# Reviewing a nanobody interface on HutD

An isoleucine stands out on one face of HutD from Gordonia westfalica: a greasy side chain on a β-strand, amid threonines and charged residues. This review follows mutations in a nanobody (VHH) directed at that face. All structures and binding changes here are computational predictions rather than experimental observations.

Target sequence: MSTMTHRVTRLRDIAETPWRNGAGRTRRIATVGGDDGPDWTLSLANIDATGPFSTFDGLERVALVVGADPLILTVDGDARHLDSLDRVRFAGESVVDATLTRGPTMLLNLMVRRDAGTGELTLQHTHGDAVLDAVEGAAWVLLSGSLTVGGETLAPFDTLSLEQGRLDVSGDSVLARVTIRAPYSTPTVRN

Starting nanobody: QVQLQESGGGSVQAGGSLRLSCVASGSTSGIYVMDWYRQAPGKQRELVAGITSDGYINYGDFVKGRFTISRDNAKNTVYLQMDSLKPEDTAVYYCAAIRRTGGKRYKQYWGHGTQVTVSS

Predicted structure:
């Protein structure tokens, strides 16, 4: 029996917001707020056409390609070819363009306010019965395969979140694990 | 290292046509994507059309079949045929190129732009 601390967020229940420039659409999977607005957000973006991204002052971004087709992501004039499951980190202030080279694709985007911590998007695989755990919160986005928790089966891009503890799951899956590491002062090396 | 020179801009009446050209020079080996963007005063730059060296084409949503991009890889040149022009197409049109520099790494280059003015 699953604990009351886990939650499943269904992609099909999330409203899609078209971009002002018409080049994409976004579903906001999670928004975790602080006193002055969100500390971080997790979203799924459909990239329908080549074009610029919006800028977001004060945020760091981690993007993971979760569609089948690649793209070239240009950040301040330096560009990279990103295949499925490639990741890139960049500043929210950067001038960013997405260039489609084979067709529309999708990005999973984690945006984190710099003073709220450092976001991580990592790949995690499950095979049969497995345990997912979280110390200070984690989310898992189902990218492919299947995942069942407490008799509830996730569809692709459904998200499982857990504040802390251990959760028994089953299925053969590829997951994107989302965590936020709290900020701390870096010691100055002097004297 | 890559220079892009646009030409073919100018003034035209609504309903008219223009053909833009952009020639790449310098270190042109490895240019994979060539694009046309436009920017009107007070607006963000937006994609008009793009084409890869192997023929994959993007158009901006607003194009709606009125414009056609084409490319001559041997001449390092991209063309934009613009038909059924409207006053809202008035903008500076910029050529951009994305050149492979090694592995999965690329660099983007921009031209200086050419003005297109469509009068009603």
């Amino acid at each position: 029996m699953s604990t009351m601390t886990h939650r499943v967020t269904r992609l099909r229940d999330i409203a899609e917001t078209p971009w002002r420039n018409g080049a994409g659409r976004t579903r906001r999977i999670a928004t975790v707020g602080g006193d002055d607005g969100p500390d971080w957000t997790l979203s799924l973006a459909n990239i329908d056409a080549t074009g610029p991204f919006s800028t977001f002052d004060g945020l760091e971004r981690v993007a993971l390609v979760v569609g089948a087709d690649p793209l070239i992501l240009t950040v301040d004039g330096d560009a990279r070819h990103l295949d499925s499951l490639d990741r890139v980190r960049f500043a929210g202030e950067s001038v960013v363009d997405a260039t489609l080279t084979r067709g529309p694709t999708m990005l999973l985007n984690l945006m984190v306010r710099r003073d709220a911590g450092t976001g991580e998007l990592t790949l995690q695989h499950t095979h049969g019965d497995a345990v997912l755990d979280a110390v200070e919160g984690a989310a898992w986005v189902l990218l492919s395969g299947s995942l069942t928790v407490g008799g509830e089966t996730l569809a692709p891009f459904d998200t499982l979140s857990l504040e802390q503890g251990r959760l028994d799951v089953s299925g053969d899956s590829v997951l994107a694990r989302v965590t936020i590491r709290a900020p701390y002062s870096t010691p100055t090396v002097r004297n | 290292q890559v220079q892009l020179q646009e030409s073919g801009g100018g003034s035209v009446q609504a309903g008219g046509s223009l053909r833009l050209s952009c020639v790449a020079s310098g270190s042109t080996s490895g240019i994979y994507v060539m694009d046309w963007y436009r920017q009107a005063p007070g607006k963000q730059r937006e994609l008009v059309a793009g084409i890869t060296s192997d023929g994959y084409i993007n158009y901006g949503d607003f194009v709606k079949g009125r414009f056609t991009i084409s490319r001559d890889n041997a001449k390092n040149t991209v063309y934009l045929q613009m038909d059924s022009l409207k006053p809202e197409d008035t903008a500076v049109y910029y050529c951009a190129a994305i050149r492979r520099t090694g592995g999965k790494r690329y660099k983007q280059y921009w031209g200086h732009g050419t003005q297109v003015t469509v009068s009603s």

Residues are numbered sequentially along each chain, not by an antibody scheme. Every mutation is in the nanobody, and each trial is built on and compared with the current lead, initially the starting design.

At the outset, the nanobody's CDR3 runs along target residues G77 to H81, while its CDR2 sits against target T50 and the L100 to G103 loop. Nanobody Y32, I98 and Y106 surround the isoleucine, target I72.

## 1. T101I and Q108R

Together, T101I and Q108R in CDR3 are predicted to strengthen binding. Nanobody Q108 rests on target T74 and makes a backbone hydrogen bond with target G77. Arginine instead forms a salt bridge with target D97 and a hydrogen bond to target T99. Nanobody position 101 has no persistent contact before or after, so the new charge pair is the likelier explanation, though neither mutation is tested alone. Both enter the current lead.

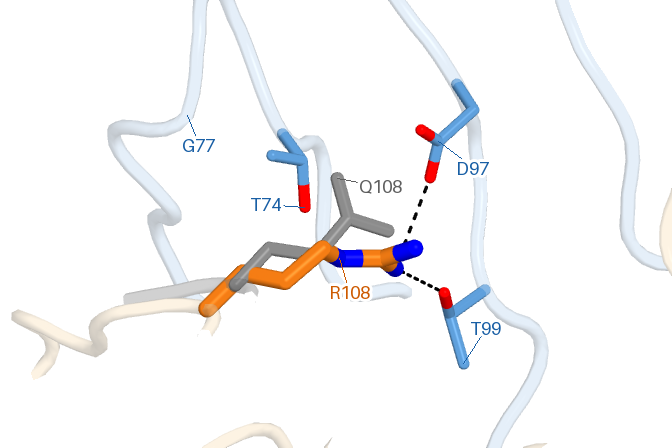
Q108R beside target T74, G77, D97 and T99, with the old side chain gray, the new one orange and target residues blue. The close-ups each come from a single predicted structure, whose polar contacts are dashed; a bond that most other predictions lack is treated as absent in the text.

## 2. T52L

With T52L in CDR2, the modelled interaction gets weaker. Threonine and leucine both lie against target T101. Nearby, nanobody Y56 trades packing on target G103 for a hydrogen bond to its backbone. Nanobody Q44 reaches target P52, and nanobody R108 gains a backbone bond with target G77. These shifts do not clearly explain the loss, and the current lead stays.

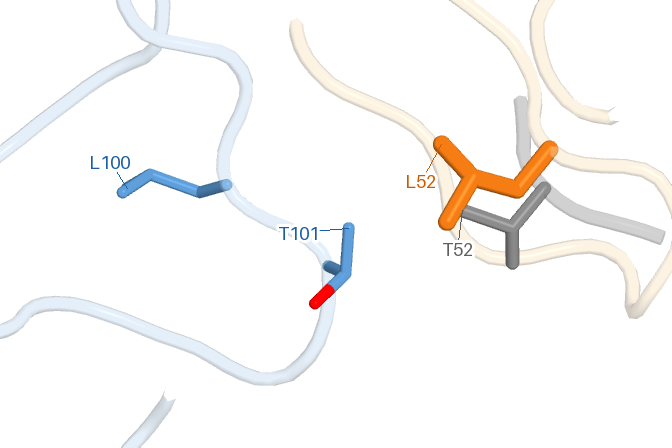
T52L with target L100 and T101.

## 3. R105S and K107N

R105S and K107N, both in CDR3, bring a large predicted loss. The original residues only graze target A79, yet the variant cannot be placed reliably on HutD. Removing positive charge beside a site rich in aspartates may matter, as may a change in loop shape. Neither mutation is kept.

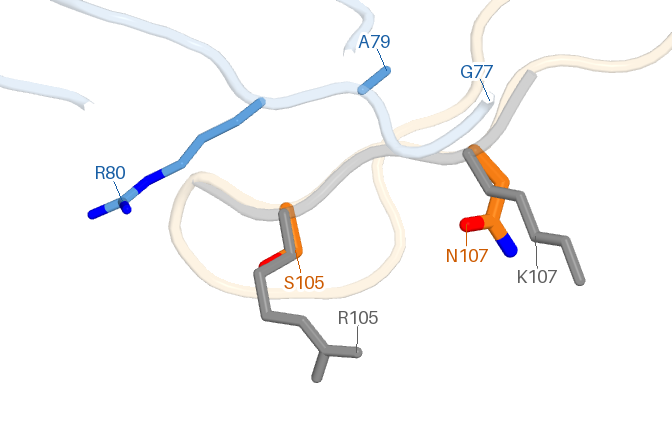
R105S and K107N near target G77, A79 and R80.

## 4. I98L

I98L in CDR3 is predicted to be helpful. Leucine touches target I72 and T99 just as isoleucine does, and the only new feature is an unpromising approach of nanobody R105 to the like-charged target R80. Moving the side-chain branch away from the backbone may improve the hydrophobic fit, but the contacts do not show why. L98 joins the current lead.

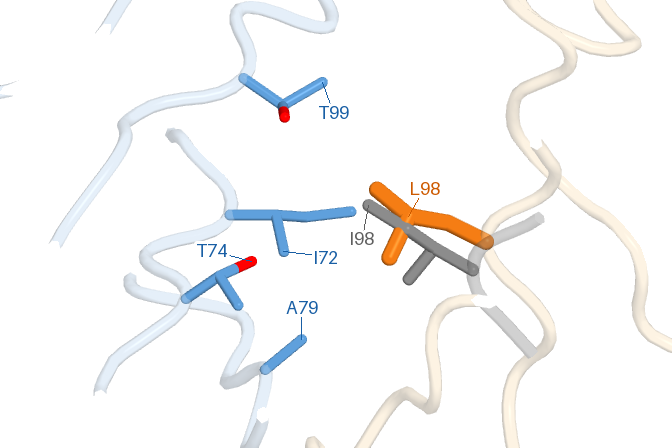
I98L among target I72, T74, A79 and T99.

## 5. T52L and G103P

Combining T52L with G103P in CDR3 gives a predicted gain. Nanobody L52 again meets target T101, while nanobody position 103 makes no lasting contact as glycine or proline. Nanobody K107 gains a salt bridge with target D78, and the Y56 and R108 backbone-directed bonds of trial 2 reappear. Some packing by the nanobody's tyrosines is lost.

Proline may stiffen CDR3 in a useful shape. However, L98 has also arrived since T52L was tried alone, so the credit cannot be assigned to proline. Both mutations are carried forward.

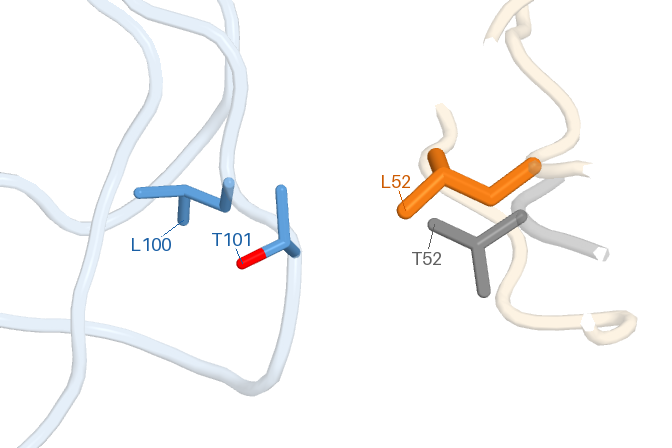
T52L against target L100 and T101.

## 6. Y56T and Y106T

The variant with Y56T in CDR2 and Y106T in CDR3 is predicted to bind far worse. In the current lead, nanobody Y56 covers target L100, T101 and R102 and hydrogen-bonds to the backbone of target G103. Nanobody Y106 lies on target I72 and pairs with the backbone of target A79. Threonines offer much less surface than these rings, which may be why no dependable binding mode emerges. The tyrosines stay.

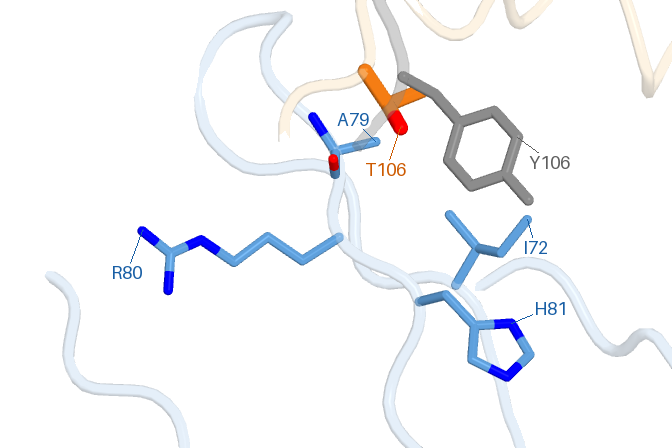
Y106T laid onto the earlier design's pose, with target I72, A79, R80 and H81.

## 7. Y32W and L52S

Y32W in CDR1, paired with L52S, is predicted to weaken binding sharply. Nanobody Y32 normally contacts target I72, and nanobody L52 contacts target T101, but this variant's position is uncertain. Tryptophan could crowd the first spot and serine could leave a gap at the second. The pair is set aside.

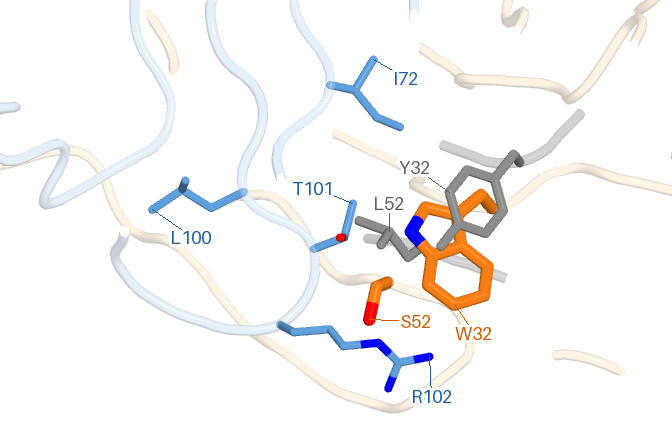
Y32W and L52S with target I72, L100, T101 and R102.

## 8. N58I

N58I in CDR2 is predicted to be very harmful. The asparagine nestles against target T50 and hydrogen-bonds both to it and to the backbone of target L100. Isoleucine is similar in size but has no polar side-chain atoms, and the model finds no convincing complex. This single mutation suggests that the amide's hydrogen bonds matter greatly, and N58 is retained.

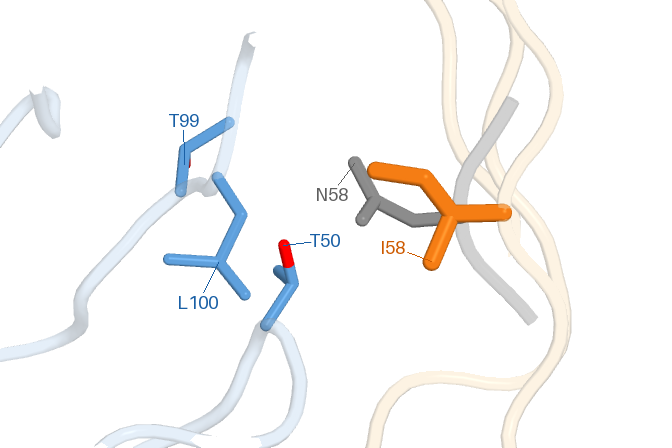
N58I near target T50, T99 and L100.

## 9. Y56T and K104F

When Y56T is joined by K104F in CDR3, the modelled interaction gets much weaker. Nanobody K104 leans on target H81, pairs with its backbone and forms salt bridges with target D83 and D86. Phenylalanine cannot complement those acids, and the Y56 ring is gone too. Either change could account for the unresolved placement, and the current lead is unchanged.

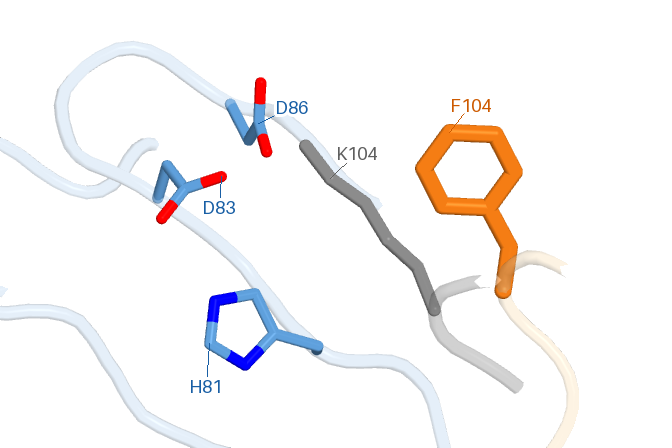
K104F laid onto the earlier design's pose, with target H81, D83 and D86.

## 10. K104Y and K107L

A large predicted loss follows K104Y and K107L. The lysines engage target aspartates, K104 at D83 and D86, and K107 at D78. Their neutral replacements cannot form salt bridges, and no trustworthy arrangement is found. CDR3 probably needs positive charge here, although the trial cannot say which lysine matters more. Both stay.

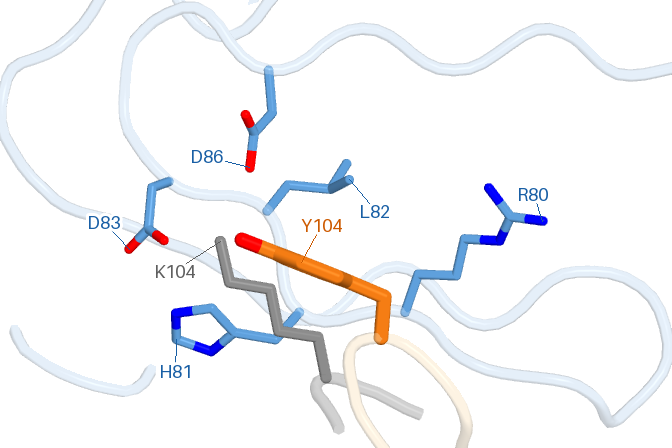
K104Y laid onto the earlier design's pose, with target R80, H81, L82, D83 and D86.

## 11. Y106R

Y106R is predicted to bind much worse. It puts a flexible, charged side chain where the tyrosine ring covers target I72, and the complex is no longer well defined. Arginine could in principle keep the backbone bond with target A79, so lost hydrophobic packing is the more plausible cause. Extra positive charge does not seem to suit this part of CDR3, and the mutation is dropped.

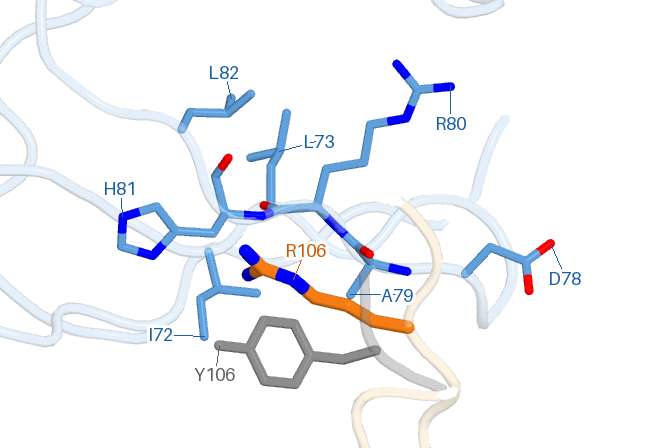
Y106R laid onto the earlier design's pose, with target I72 and the stretch from D78 to L82.

## 12. Y56N

Y56N is predicted to weaken binding. The tyrosine spans target L100 to G103, whereas asparagine only brushes target T101. The shorter side chain apparently cannot supply the same broad packing or reach the backbone of target G103. The current lead keeps Y56.

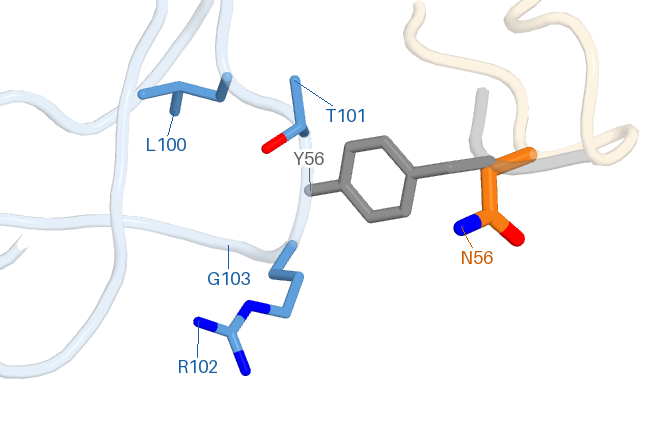
Y56N beside target L100, T101, R102 and G103.

## 13. Y32Q and L52P

Y32Q and L52P together are predicted to be strongly harmful. Glutamine gives up the contact with target I72, while proline still touches target T101. Nanobody Y56 shifts to pack against target G103 and P104, and its hydrogen bond moves to the backbone of target D48. In CDR3, K107 loses target D78 and R108 loses its backbone bond with target G77. The missing ring or a proline-distorted CDR2 could drive this rearrangement, and neither mutation is adopted.

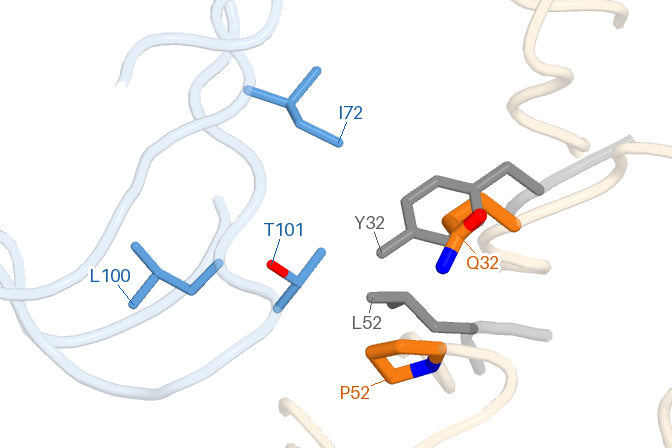
L52P and Y32Q with target I72, L100 and T101.

## 14. L52S and R105P

The modelled interaction gets far weaker with L52S and R105P. Nanobody R105 lies against target R80, so replacing it removes a like-charge pairing, yet the variant has no reliable placement. Proline may distort the backbone between nanobody K104 and Y106, which both hydrogen-bond to the target's main chain. Serine also offers target T101 less surface than leucine does. The current lead stands.

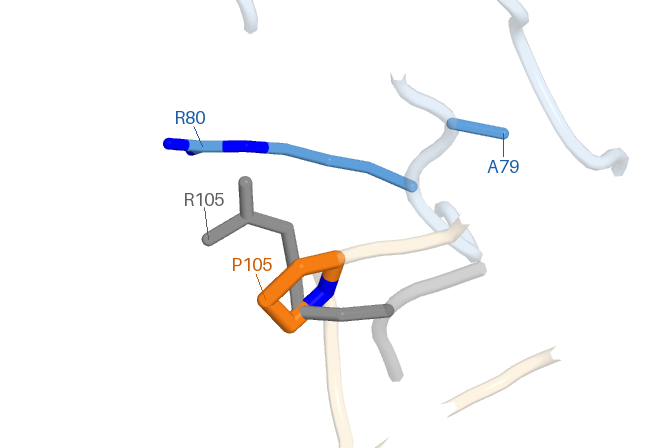
R105P laid onto the earlier design's pose, with target A79 and R80.

## 15. Y56R

Y56R produces a predicted loss. Arginine hydrogen-bonds to the backbone of target T101, but lacks the tyrosine's packing and brings its charge close to target R102. Nanobody N58 loses its hold on target T50 and nanobody V33 leaves target T99, although nanobody Y32 regains target T101. As with asparagine, the missing ring probably matters, perhaps compounded here by repulsion. Arginine is not kept.

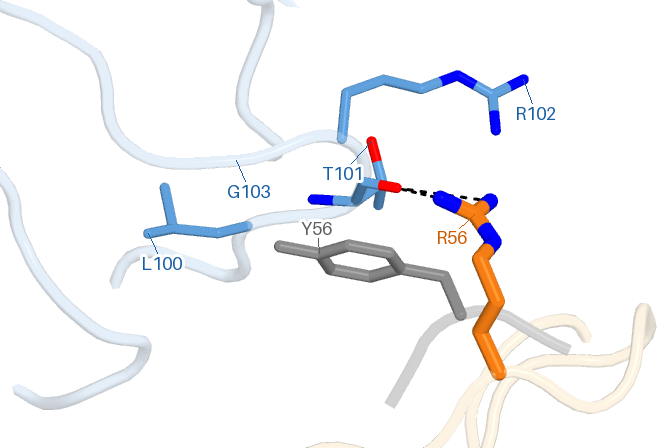
Y56R beside target L100, T101, R102 and G103.

## 16. Y32W and L98V

Y32W with L98V is predicted to bind far worse. Both original residues press against target I72, and the variant yields no credible docking arrangement. Enlarging one side chain while shortening the other may spoil the fit, even though both remain hydrophobic. Their separate effects are unknown, and both are discarded.

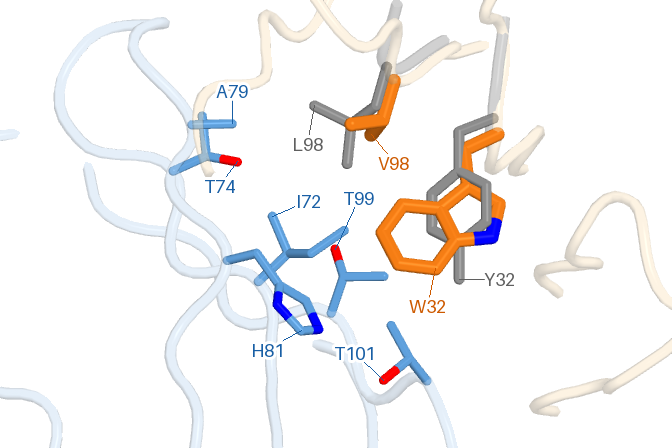
Y32W and L98V with target I72, T74, A79, H81, T99 and T101.

## 17. Y106Q and R108L

Y106Q and R108L are predicted to weaken binding greatly. Glutamine removes the ring from target I72, and leucine removes the charge that pairs with target D97. The model cannot settle where the nanobody sits. Trial 11 suggests that losing Y106 could be enough, so this says little about R108 alone. The current lead is retained.

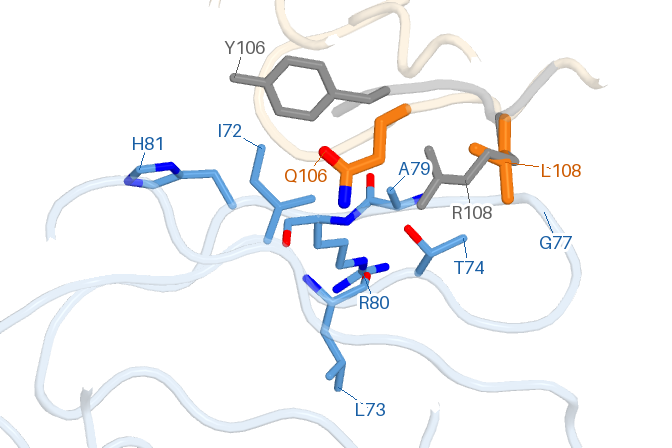
Y106Q and R108L laid onto the earlier design's pose, with target I72, T74, G77, A79 and H81.

## 18. Y56E and R108Q

Y56E and the reversion R108Q result in a large predicted loss. Glutamate makes no sustained contact, despite the positive target R102 in the loop that tyrosine covers. Glutamine returns to target T74 and keeps the backbone bond with target G77, but lacks the salt bridge to target D97. Framework R45 of the nanobody takes up that acid, and nanobody Q44 bonds to the backbone of target F53, suggesting a shifted orientation. These new contacts apparently do not compensate, and neither mutation is kept.

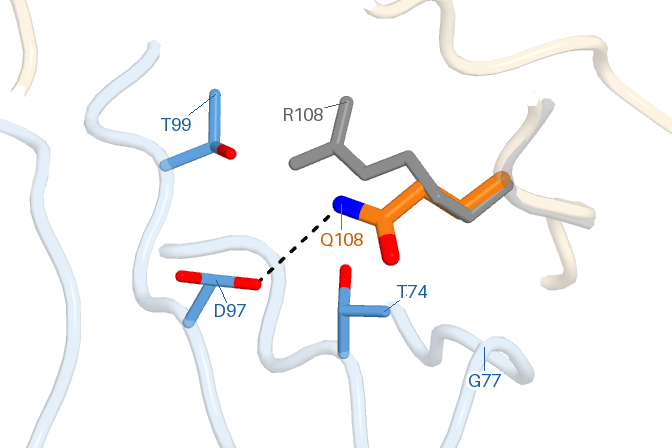
R108Q with target T74, G77, D97 and T99.

## What the predictions favor on HutD

The best design is the one from trial 5, carrying T52L, I98L, T101I, G103P and Q108R. Its modelled interface is confident, and it is predicted to bind far better than the starting nanobody.

Final nanobody: QVQLQESGGGSVQAGGSLRLSCVASGSTSGIYVMDWYRQAPGKQRELVAGILSDGYINYGDFVKGRFTISRDNAKNTVYLQMDSLKPEDTAVYYCAALRRIGPKRYKRYWGHGTQVTVSS

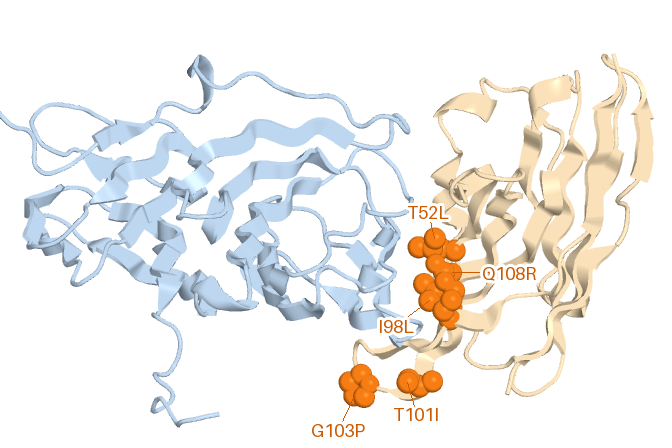
The final complex, with the target pale blue, the nanobody pale orange and the side chains that differ from the start as orange spheres.

The predictions favor closely fitted hydrophobic cover for target I72, supplied by nanobody Y32, L98 and Y106. In CDR2, they favor tyrosine at 56 across the target's L100 to G103 loop, and asparagine at 58 to hydrogen-bond with target T50 and the backbone of target L100. Nanobody L52 is favored only in combination, having given a predicted loss on its own.

Along CDR3, the preferred arrangement combines backbone pairing to target G77, A79 and H81 with positive side chains facing aspartates: K104 toward target D83 and D86, K107 toward target D78, and R108 toward target D97. The evidence for these charges comes entirely from paired mutations.

The clearest things to avoid, by these predictions, are a hydrophobic replacement for nanobody N58 and small or charged replacements for Y56 and Y106. Resizing the residues around target I72, stripping positive charge from CDR3 and putting proline within its paired stretch also look risky.